Reading Substitutions in a Minibinder for a Plant NTF2-Related Export Protein

The target, an NTF2-related export protein from flowering plants: MAETNKGRSEEEVARAFVNHYYHLFDNDRFSLFTLYSSTSLLTFEGQKIYGVEDIFNKLKQLPFDQCRHLISTVDSQPSSMAGGCGGILVFVSGSIQLHGEDHPLRFSQTFHLVPLPQGSFFVQNEMFRLNYG

The starting minibinder, 76 residues long: MKLSEKEERVLNVMKFHAILTIIQKPDLSTEEFQALYAEDIRELLKYRDPEATEEDIQRVRQAFKIFVEEFKKERQ

The two are predicted to dock like this:
Amino acid sequence: MAETNKGRSEEEVARAFVNHYYHLFDNDRFSLFTLYSSTSLLTFEGQKIYGVEDIFNKLKQLPFDQCRHLISTVDSQPSSMAGGCGGILVFVSGSIQLHGEDHPLRFSQTFHLVPLPQGSFFVQNEMFRLNYG
Amino acid sequence: MKLSEKEERVLNVMKFHAILTIIQKPDLSTEEFQALYAEDIRELLKYRDPEATEEDIQRVRQAFKIFVEEFKKERQ
């Protein structure tokens, strides 16, 4: 009973995060800087980008101005011992439909969400990769 | 009553954080939620609109309060 509720909370956070993250990405990408800190690390197609300022500059440069994410899978798990640190690993796969393009891009993305004192989360680690085959 | 586009964008980010906070801390009152995020709302709105007035800020704070009240009711 208690274990099931704890697992639902972690899963509920992950699903809420994914739903809202991609909504922001597709509609207000530049507000995503609010999700990162000075210690955040983004690996984008192998390029490591450290800290909220550089991550935000990377997000500004992406050619995704008119895109729609279509999510296929969302997996999540606690990032520590059960009931411990409250961190959440999230794995996402899906496709990105760009305006004017016939074929969507397939992608995989991971997030490590770390709790904030007020109860929200920030992205401590993130990896993004286009899937070519 | 109606929010500008910039105000709506601020509200959407705040809703995102509020949802996560409500899941993690369901016992906080609406007043406590407002206190947690009141300055974040001001800072984010000023970032998007340096000319934002106190009236603009309070309009977004009120919309945020309404959202928190409705979301908490839906979870009960």
């Amino acid at each position: 009973m208690a274990e099931t509720n704890k697992g639902r909370s972690e899963e509920e956070v992950a699903r809420a995060f994914v739903n809202h993250y991609y909504h922001l990405f597709d509609n207000d990408r530049f507000s995503l800087f609010t999700l990162y800190s000075s210690t955040s690390l983004l690996t984008f197609e192998g390029q490591k980008i450290y800290g909220v300022e550089d991550i935000f500059n990377k997000l500004k440069q992406l050619p995704f101005d008119q895109c729609r994410h279509l999510i296929s899978t969302v997996d999540s798990q606690p990032s520590s011992m059960a009931g411990g640190c409250g961190g959440i690993l999230v794995f996402v796969s899906g496709s990105i439909q760009l305006h004017g393009e016939d074929h969507p891009l397939r992608f995989s993305q991971t997030f490590h969400l770390v709790p904030l004192p007020q109860g929200s989360f920030f992205v401590q680690n993130e990896m993004f990769r286009l899937n070519y085959g | 009553m109606k929010l500008s586009e910039k105000e709506e964008r601020v509200l959407n980010v705040m809703k995102f954080h509020a949802i996560l906070t409500i899941i993690q801390k369901p016992d906080l009152s609406t007043e406590e939620f407002q206190a947690l995020y009141a300055e974040d709302i001001r800072e984010l709105l000023k970032y998007r609109d340096p000319e934002a007035t106190e009236e603009d800020i309070q309009r977004v704070r009120q919309a945020f309060k309404i959202f928190v009240e409705e979301f908490k009711k839906e979870r009960q």

The site combines a helical surface of the target, including Val13, His20 and Phe33, with a loop and strand spanning Pro117 to Phe121. Target Glu12 and Asp28 supply negative charges. The binder meets this surface mainly through its first helix.

Structures and outcomes alike come from comparing computer predictions, and none is measured. Each design is built on and compared with the best one so far, called the reference, and only an improvement replaces it. Residues belong to the binder unless labelled as the target's.

Problem 1. Does His17Leu + Tyr47Leu + Arg48Lys impair binding to the target?

Solution. Yes, predicted binding is severely impaired. In the reference, His17 hydrogen-bonds to target Ser120, while on the second helix Tyr47 rests against target Phe33 and Arg48 pairs with target Asp28. The variant cannot be placed reliably, so its contacts offer no explanation.

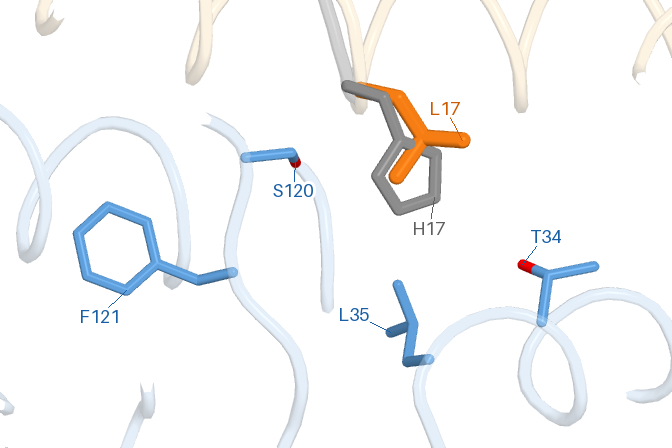
His17Leu beside target Thr34 and Ser120, with the old side chain gray, the new one orange and target residues blue. Here and below, any dashes link polar atoms that lie close in one sampled model; the text follows the consensus of the predictions, so the two can differ.

Problem 2. True or false: compared with the reference, Arg9Ser + His17Gln changes binding very little.

Solution. False; modelled binding deteriorates. Gln17 preserves the hydrogen bond to target Ser120. Ser9, on the first helix, hydrogen-bonds to target Asp28 and Ser31 but cannot reproduce arginine's salt bridge to that aspartate, a plausible source of the loss.

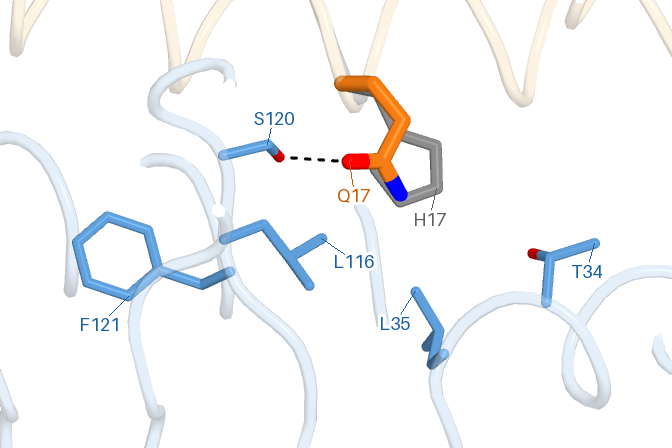
His17Gln near target Thr34, Leu116 and Ser120.

Problem 3. Is complex formation favoured or disfavoured by His17Phe + Ile19Val?

Solution. Strongly disfavoured, in the prediction. Phe17 touches target Thr34, Leu35 and Ser120, but its ring cannot form histidine's hydrogen bond. Val19 still meets target His20. The missing polar bond may matter, although the smaller side chain at position 19 could contribute.

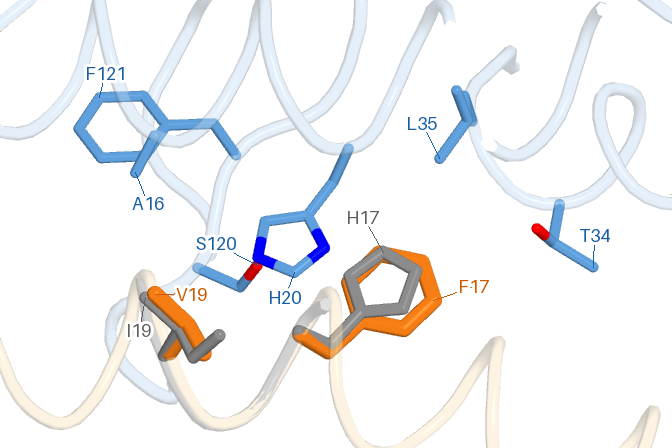
His17Phe + Ile19Val with target His20, Thr34, Leu35 and Ser120.

Problem 4. Can you tell whether His17Lys + Lys25Asn damages the interface?

Solution. Yes, binding is expected to suffer. Lys17 stays against target Ser120 and bonds to the backbone of target Thr34. In the loop after the first helix, Asn25 gives up lysine's contacts with target Pro117 and Gln118, which may loosen that end of the interface.

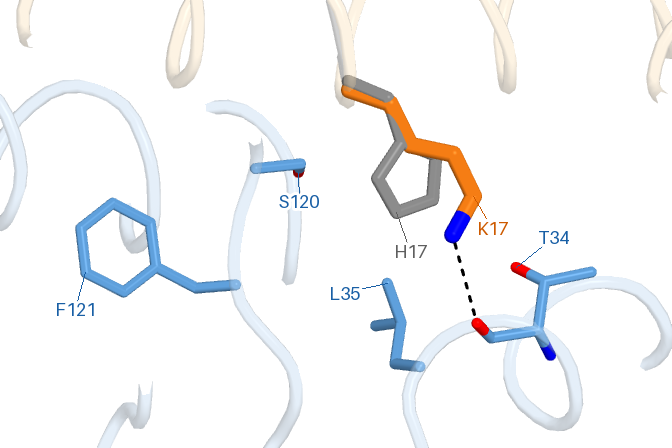
His17Lys alongside target Thr34, Leu35 and Ser120.

Problem 5. Is binding gained or reduced with Phe16Val + Ile19Leu?

Solution. Greatly reduced, as modelled. In the reference, Phe16 lies against target Phe17, His20 and Leu35, and Ile19 shares that histidine. No dependable arrangement emerges for the variant; valine may be too small to replace the ring.

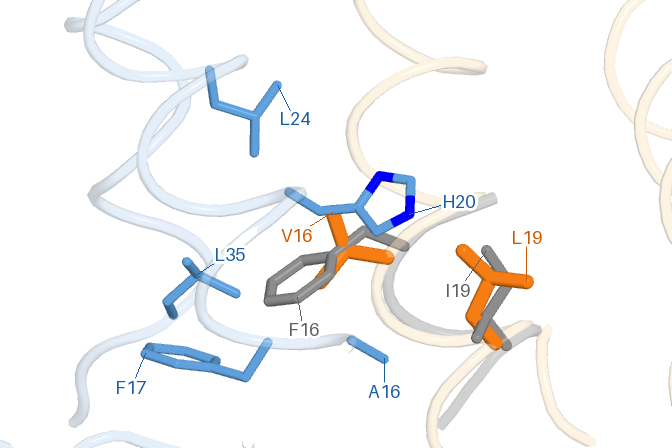
Phe16Val + Ile19Leu with target Phe17, His20 and Leu35.

Problem 6. Does Leu20Ala + Gln24Met impair binding to the target?

Solution. No, it improves predicted binding, and this design becomes the reference. Ala20 keeps contact with target Ser120 but releases target Phe121. Met24, like the glutamine it replaces, meets target Val13 and Phe121, nonpolar partners that probably suit methionine better. Phe16 also shifts from target Leu35 to target Val13 and Ala16, suggesting that the first helix settles differently. Neither substitution can take sole credit.

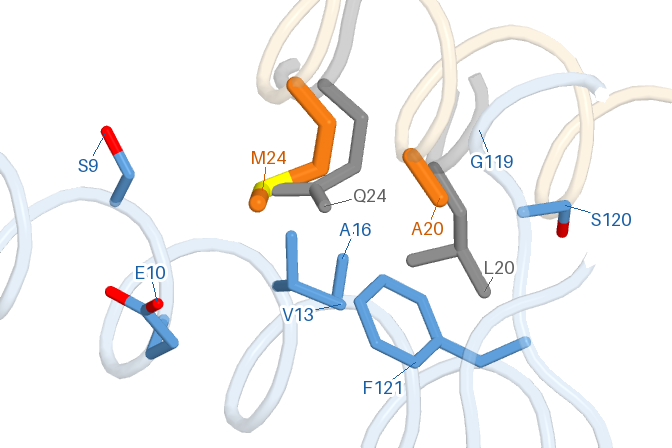
Leu20Ala + Gln24Met near target Val13, Ser120 and Phe121.

Problem 7. True or false: Asn12Tyr + Arg48Phe makes very little difference to binding.

Solution. False; computed binding improves, and both substitutions are carried forward. Asn12 only grazes target His20 and His23, whereas Tyr12 reaches from the first helix to cover both, along with target Leu24. Phe48 trades arginine's polar bonds to target Asp28 and Ser31 for contact with target Phe33. Together the rings apparently bury enough surface to outweigh the lost bonds.

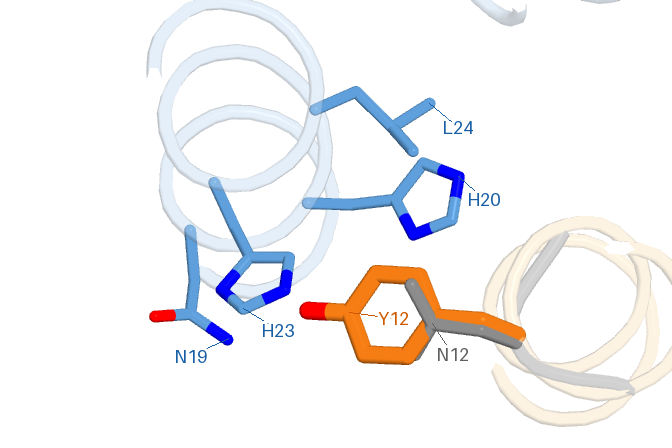
Asn12Tyr beside target His20, His23 and Leu24.

Problem 8. Is complex formation favoured or disfavoured by Ala20Leu + Phe48Leu?

Solution. Heavily disfavoured, by prediction. Leu48 loses the hold on target Phe33. Leu20 adds contacts with target Ala16 and Phe121, but Phe16 withdraws from target Val13 and Ala16. Extra bulk at position 20 may simply displace a neighbour, leaving the loss at position 48 uncompensated.

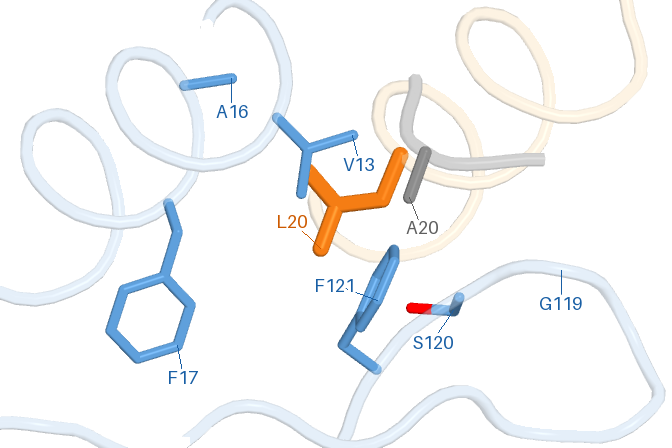
Ala20Leu among target Val13, Ala16 and Phe121.

Problem 9. Can you tell whether Val13Gln + Ala20Gln damages the interface?

Solution. Yes, binding is expected to suffer badly. Gln13 adds hydrogen bonds to target His20 and Thr34, where valine simply touches the threonine. Gln20 bonds to the backbone of target Phe121 but loses alanine's contact with target Val13. The new bonds may not repay the cost of stripping water from these amides.

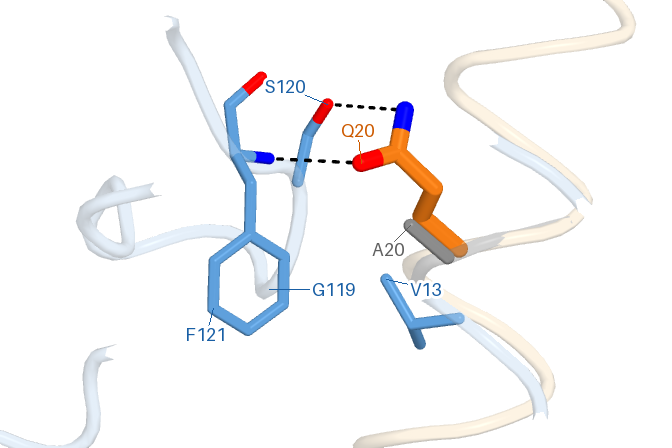
Ala20Gln with target Val13, Ser120 and Phe121.

Problem 10. Is binding gained or reduced with Leu36Phe + Leu44Pro + Tyr47Trp?

Solution. Predicted binding is sharply reduced. Phe36 still meets target Gln118, and Trp47 extends from target Phe33 to target Phe56. Pro44 loses only faint contacts with target Phe33 and Thr34, but proline lacks a backbone hydrogen-bond donor and may disturb the second helix.

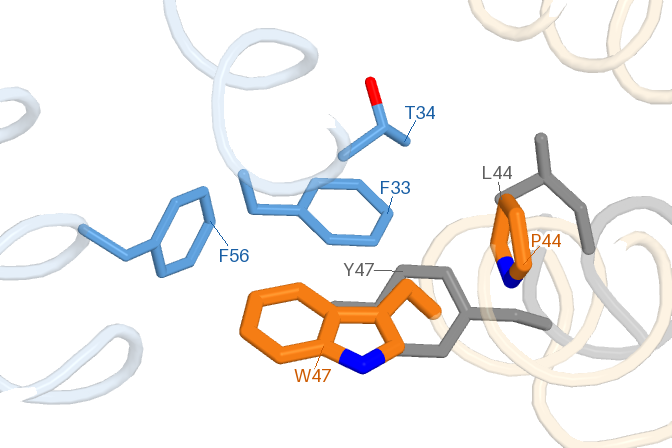
Leu44Pro + Tyr47Trp near target Phe33, Thr34 and Phe56.

Problem 11. Does Val13Ile + Phe16Lys + His17Ser impair binding to the target?

Solution. Yes, modelled binding is greatly impaired, and the variant's placement is uncertain. In the reference, these positions meet target Thr34, the patch around target Ala16 and Phe17, and target Ser120, respectively. Putting a charge against that largely nonpolar patch is one plausible cause.

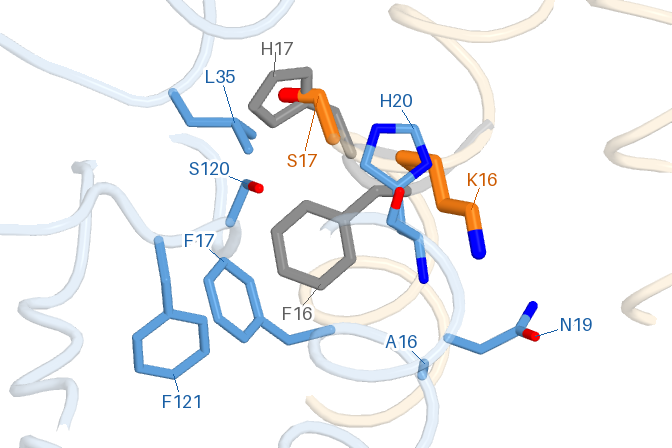
Phe16Lys + His17Ser laid onto the reference pose, with target Phe17, His20 and Ser120.

Problem 12. True or false: Tyr12Leu + Ile23Lys changes binding very little.

Solution. False; predicted binding deteriorates steeply, leaving no trustworthy complex to inspect. Leucine removes the ring that covers target His20, His23 and Leu24. Ile23 lies against target Ser9, Glu12 and Val13, and although lysine might pair with the glutamate, it may sacrifice that packing.

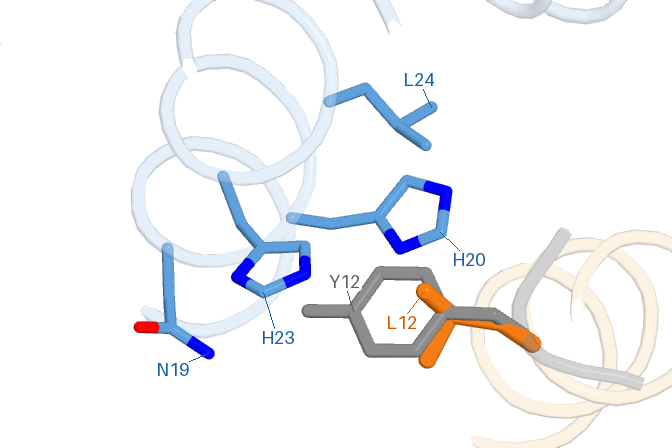
Tyr12Leu laid onto the reference pose, beside target His20, His23 and Leu24.

Problem 13. Is complex formation favoured or disfavoured by Arg9Val + Phe48Met?

Solution. Disfavoured, as computed. Val9 touches target Asp28 but loses both the salt bridge to it and the hydrogen bond to target Ser31. Met48 keeps contact with target Phe33. The missing charge is a likely contributor, though a flexible chain may also fit less well than a ring.

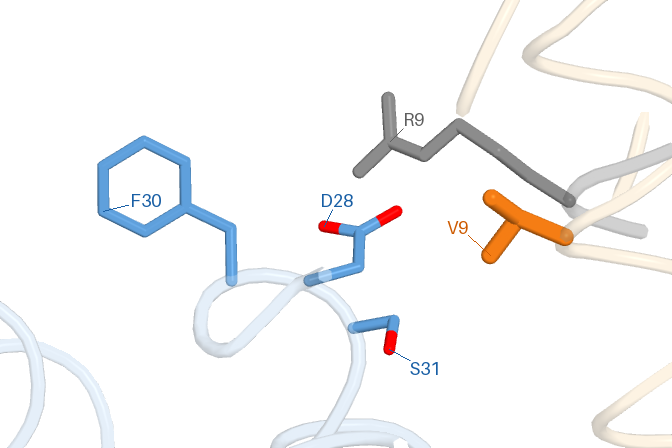
Arg9Val with target Asp28, Phe30 and Ser31.

Problem 14. Can you tell whether Phe16Tyr + His17Tyr + Ala20Leu damages the interface?

Solution. Yes, binding is predicted to suffer. Tyr17 leaves target Ser120 to bond with the backbone of target Thr34. Leu20 reaches target Phe121, while Tyr16 exchanges target Val13 and Ala16 for target Leu35. Phe16 sits similarly beside leucine in the starting design, so this shift need not reflect the added hydroxyl.

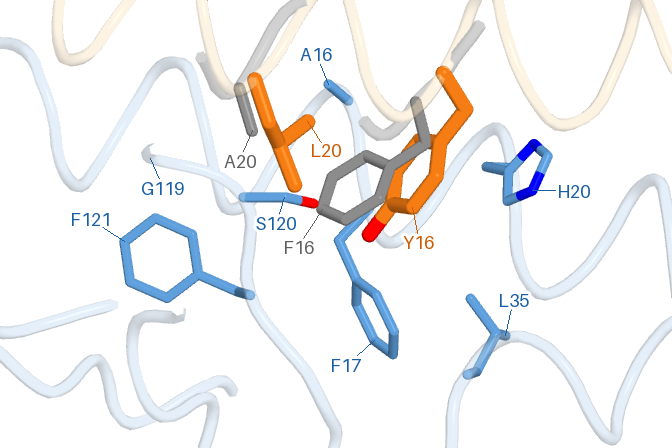
Phe16Tyr + Ala20Leu among target Ala16, Phe17, Leu35 and Phe121.

Problem 15. Is binding gained or reduced with Thr21His + Tyr37Gln?

Solution. Much reduced, in the prediction. Thr21 bonds to the backbone of target Gln118, and His21 extends that bonding to target Gly119 and Ser120. However, Gln37 loses tyrosine's packing against target Gln118, and Lys25 lets go of it too. Enclosing that glutamine may matter more than adding hydrogen bonds.

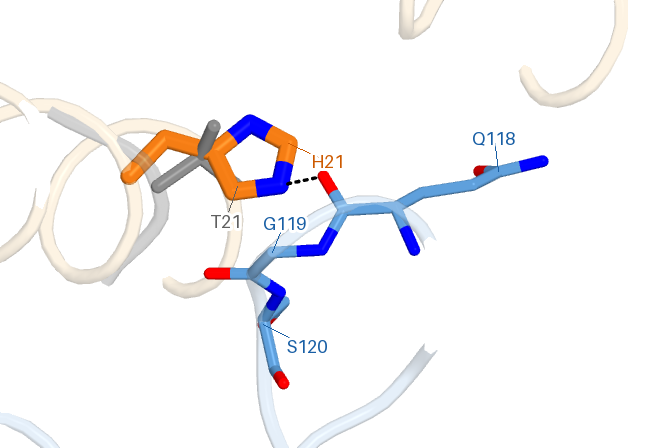
Thr21His beside target Gln118, Gly119 and Ser120.

Problem 16. Does Arg9Glu + Arg75Lys impair binding to the target?

Solution. Yes, computed binding is impaired. On the third helix, Lys75 preserves the salt bridge to target Glu12. Glu9 still bonds to target Ser31 but brings a negative charge close to target Asp28, so repulsion is the likelier explanation.

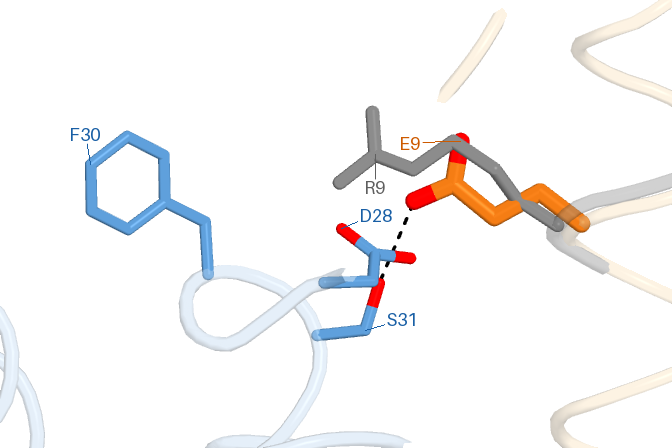
Arg9Glu near target Asp28 and Ser31.

Problem 17. True or false: Tyr12Arg + His17Lys + Glu39Lys hardly changes binding.

Solution. False; modelled binding deteriorates. Arg12 gains a salt bridge to target Asp28 but leaves target His20. Lys17 touches target Ser120 without histidine's hydrogen bond, and position 39 has no lasting partner either way. The new charge pair apparently cannot offset the losses.

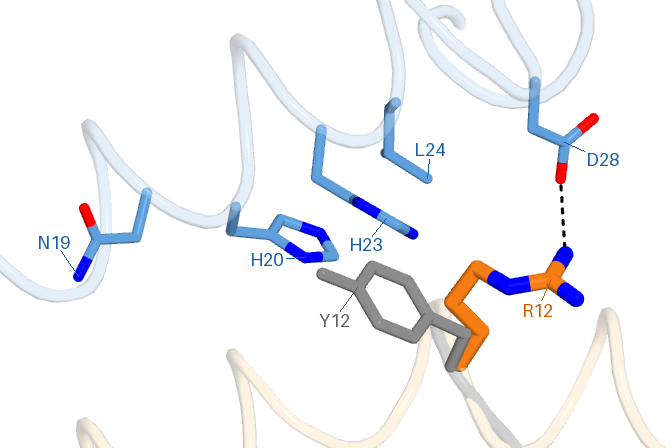
Tyr12Arg with target His20, His23, Leu24 and Asp28.

Problem 18. Is complex formation favoured or disfavoured by Ala20Leu + Tyr47Leu?

Solution. Neither; predicted formation is about the same, and the reference stands. Leu47 maintains contact with target Phe33. Leu20 gains target Phe121 as Phe16 again leaves target Val13 and Ala16. Leucine is thus tolerable at position 20 here, suggesting that the accompanying substitutions matter in designs 8 and 14.

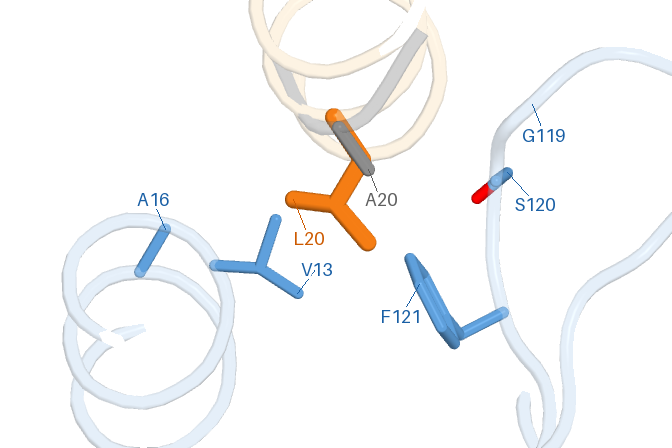
Ala20Leu near target Val13, Ser120 and Phe121.

Problem 19. Can you tell whether Met14Phe + Phe33Val + Tyr47Lys damages the interface?

Solution. No, it is expected to benefit binding, and this design becomes the reference. Lys47 still lies against target Phe33, presumably through its hydrocarbon stem, and Leu44 now settles onto target Phe33 and Thr34. Binder positions 14 and 33 make no persistent target contact before or after. They may adjust how the helices fit together, but the contacts cannot establish which substitution helps.

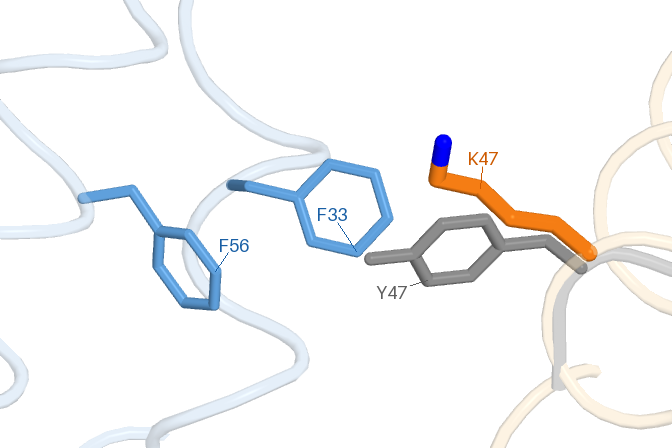
Tyr47Lys beside target Phe33 and Phe56.

The best design overall is design 19, which carries Asn12Tyr + Met14Phe + Leu20Ala + Gln24Met + Phe33Val + Tyr47Lys + Arg48Phe. Its interface is confidently modelled, and its predicted binding is far better than that of the start.

Its sequence: MKLSEKEERVLYVFKFHAIATIIMKPDLSTEEVQALYAEDIRELLKKFDPEATEEDIQRVRQAFKIFVEEFKKERQ

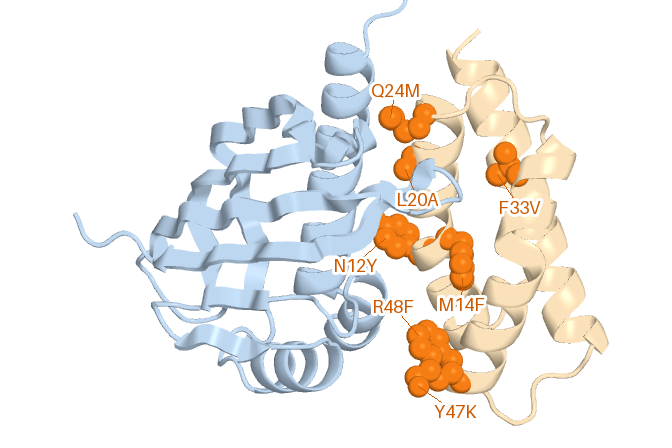
The final complex, with the target pale blue, the binder pale orange and side chains that differ from the start as orange spheres.

What does this target want from a binder? Every design changes several residues, so individual preferences remain inferences. The predictions favour a first helix with a largely nonpolar face: tyrosine at 12 against target His20, His23 and Leu24, phenylalanine at 16 against target Ala16 and Phe17, and alanine at 20, isoleucine at 23 and methionine at 24 around target Val13.

Around that face, they favour arginine at 9 for target Asp28 and histidine at 17 for target Ser120, with Lys25 and Tyr37 holding target Gln118. A positive residue at 75 pairs with target Glu12. Against target Phe33, phenylalanine is preferred at 48, while 47 accommodates tyrosine, leucine or lysine in suitable company.

The predictions argue against a negative charge at 9, a small or charged residue at 16, glutamines at 13 and 20 together, and proline within the second helix. They also caution against adding hydrogen bonds at the expense of existing packing.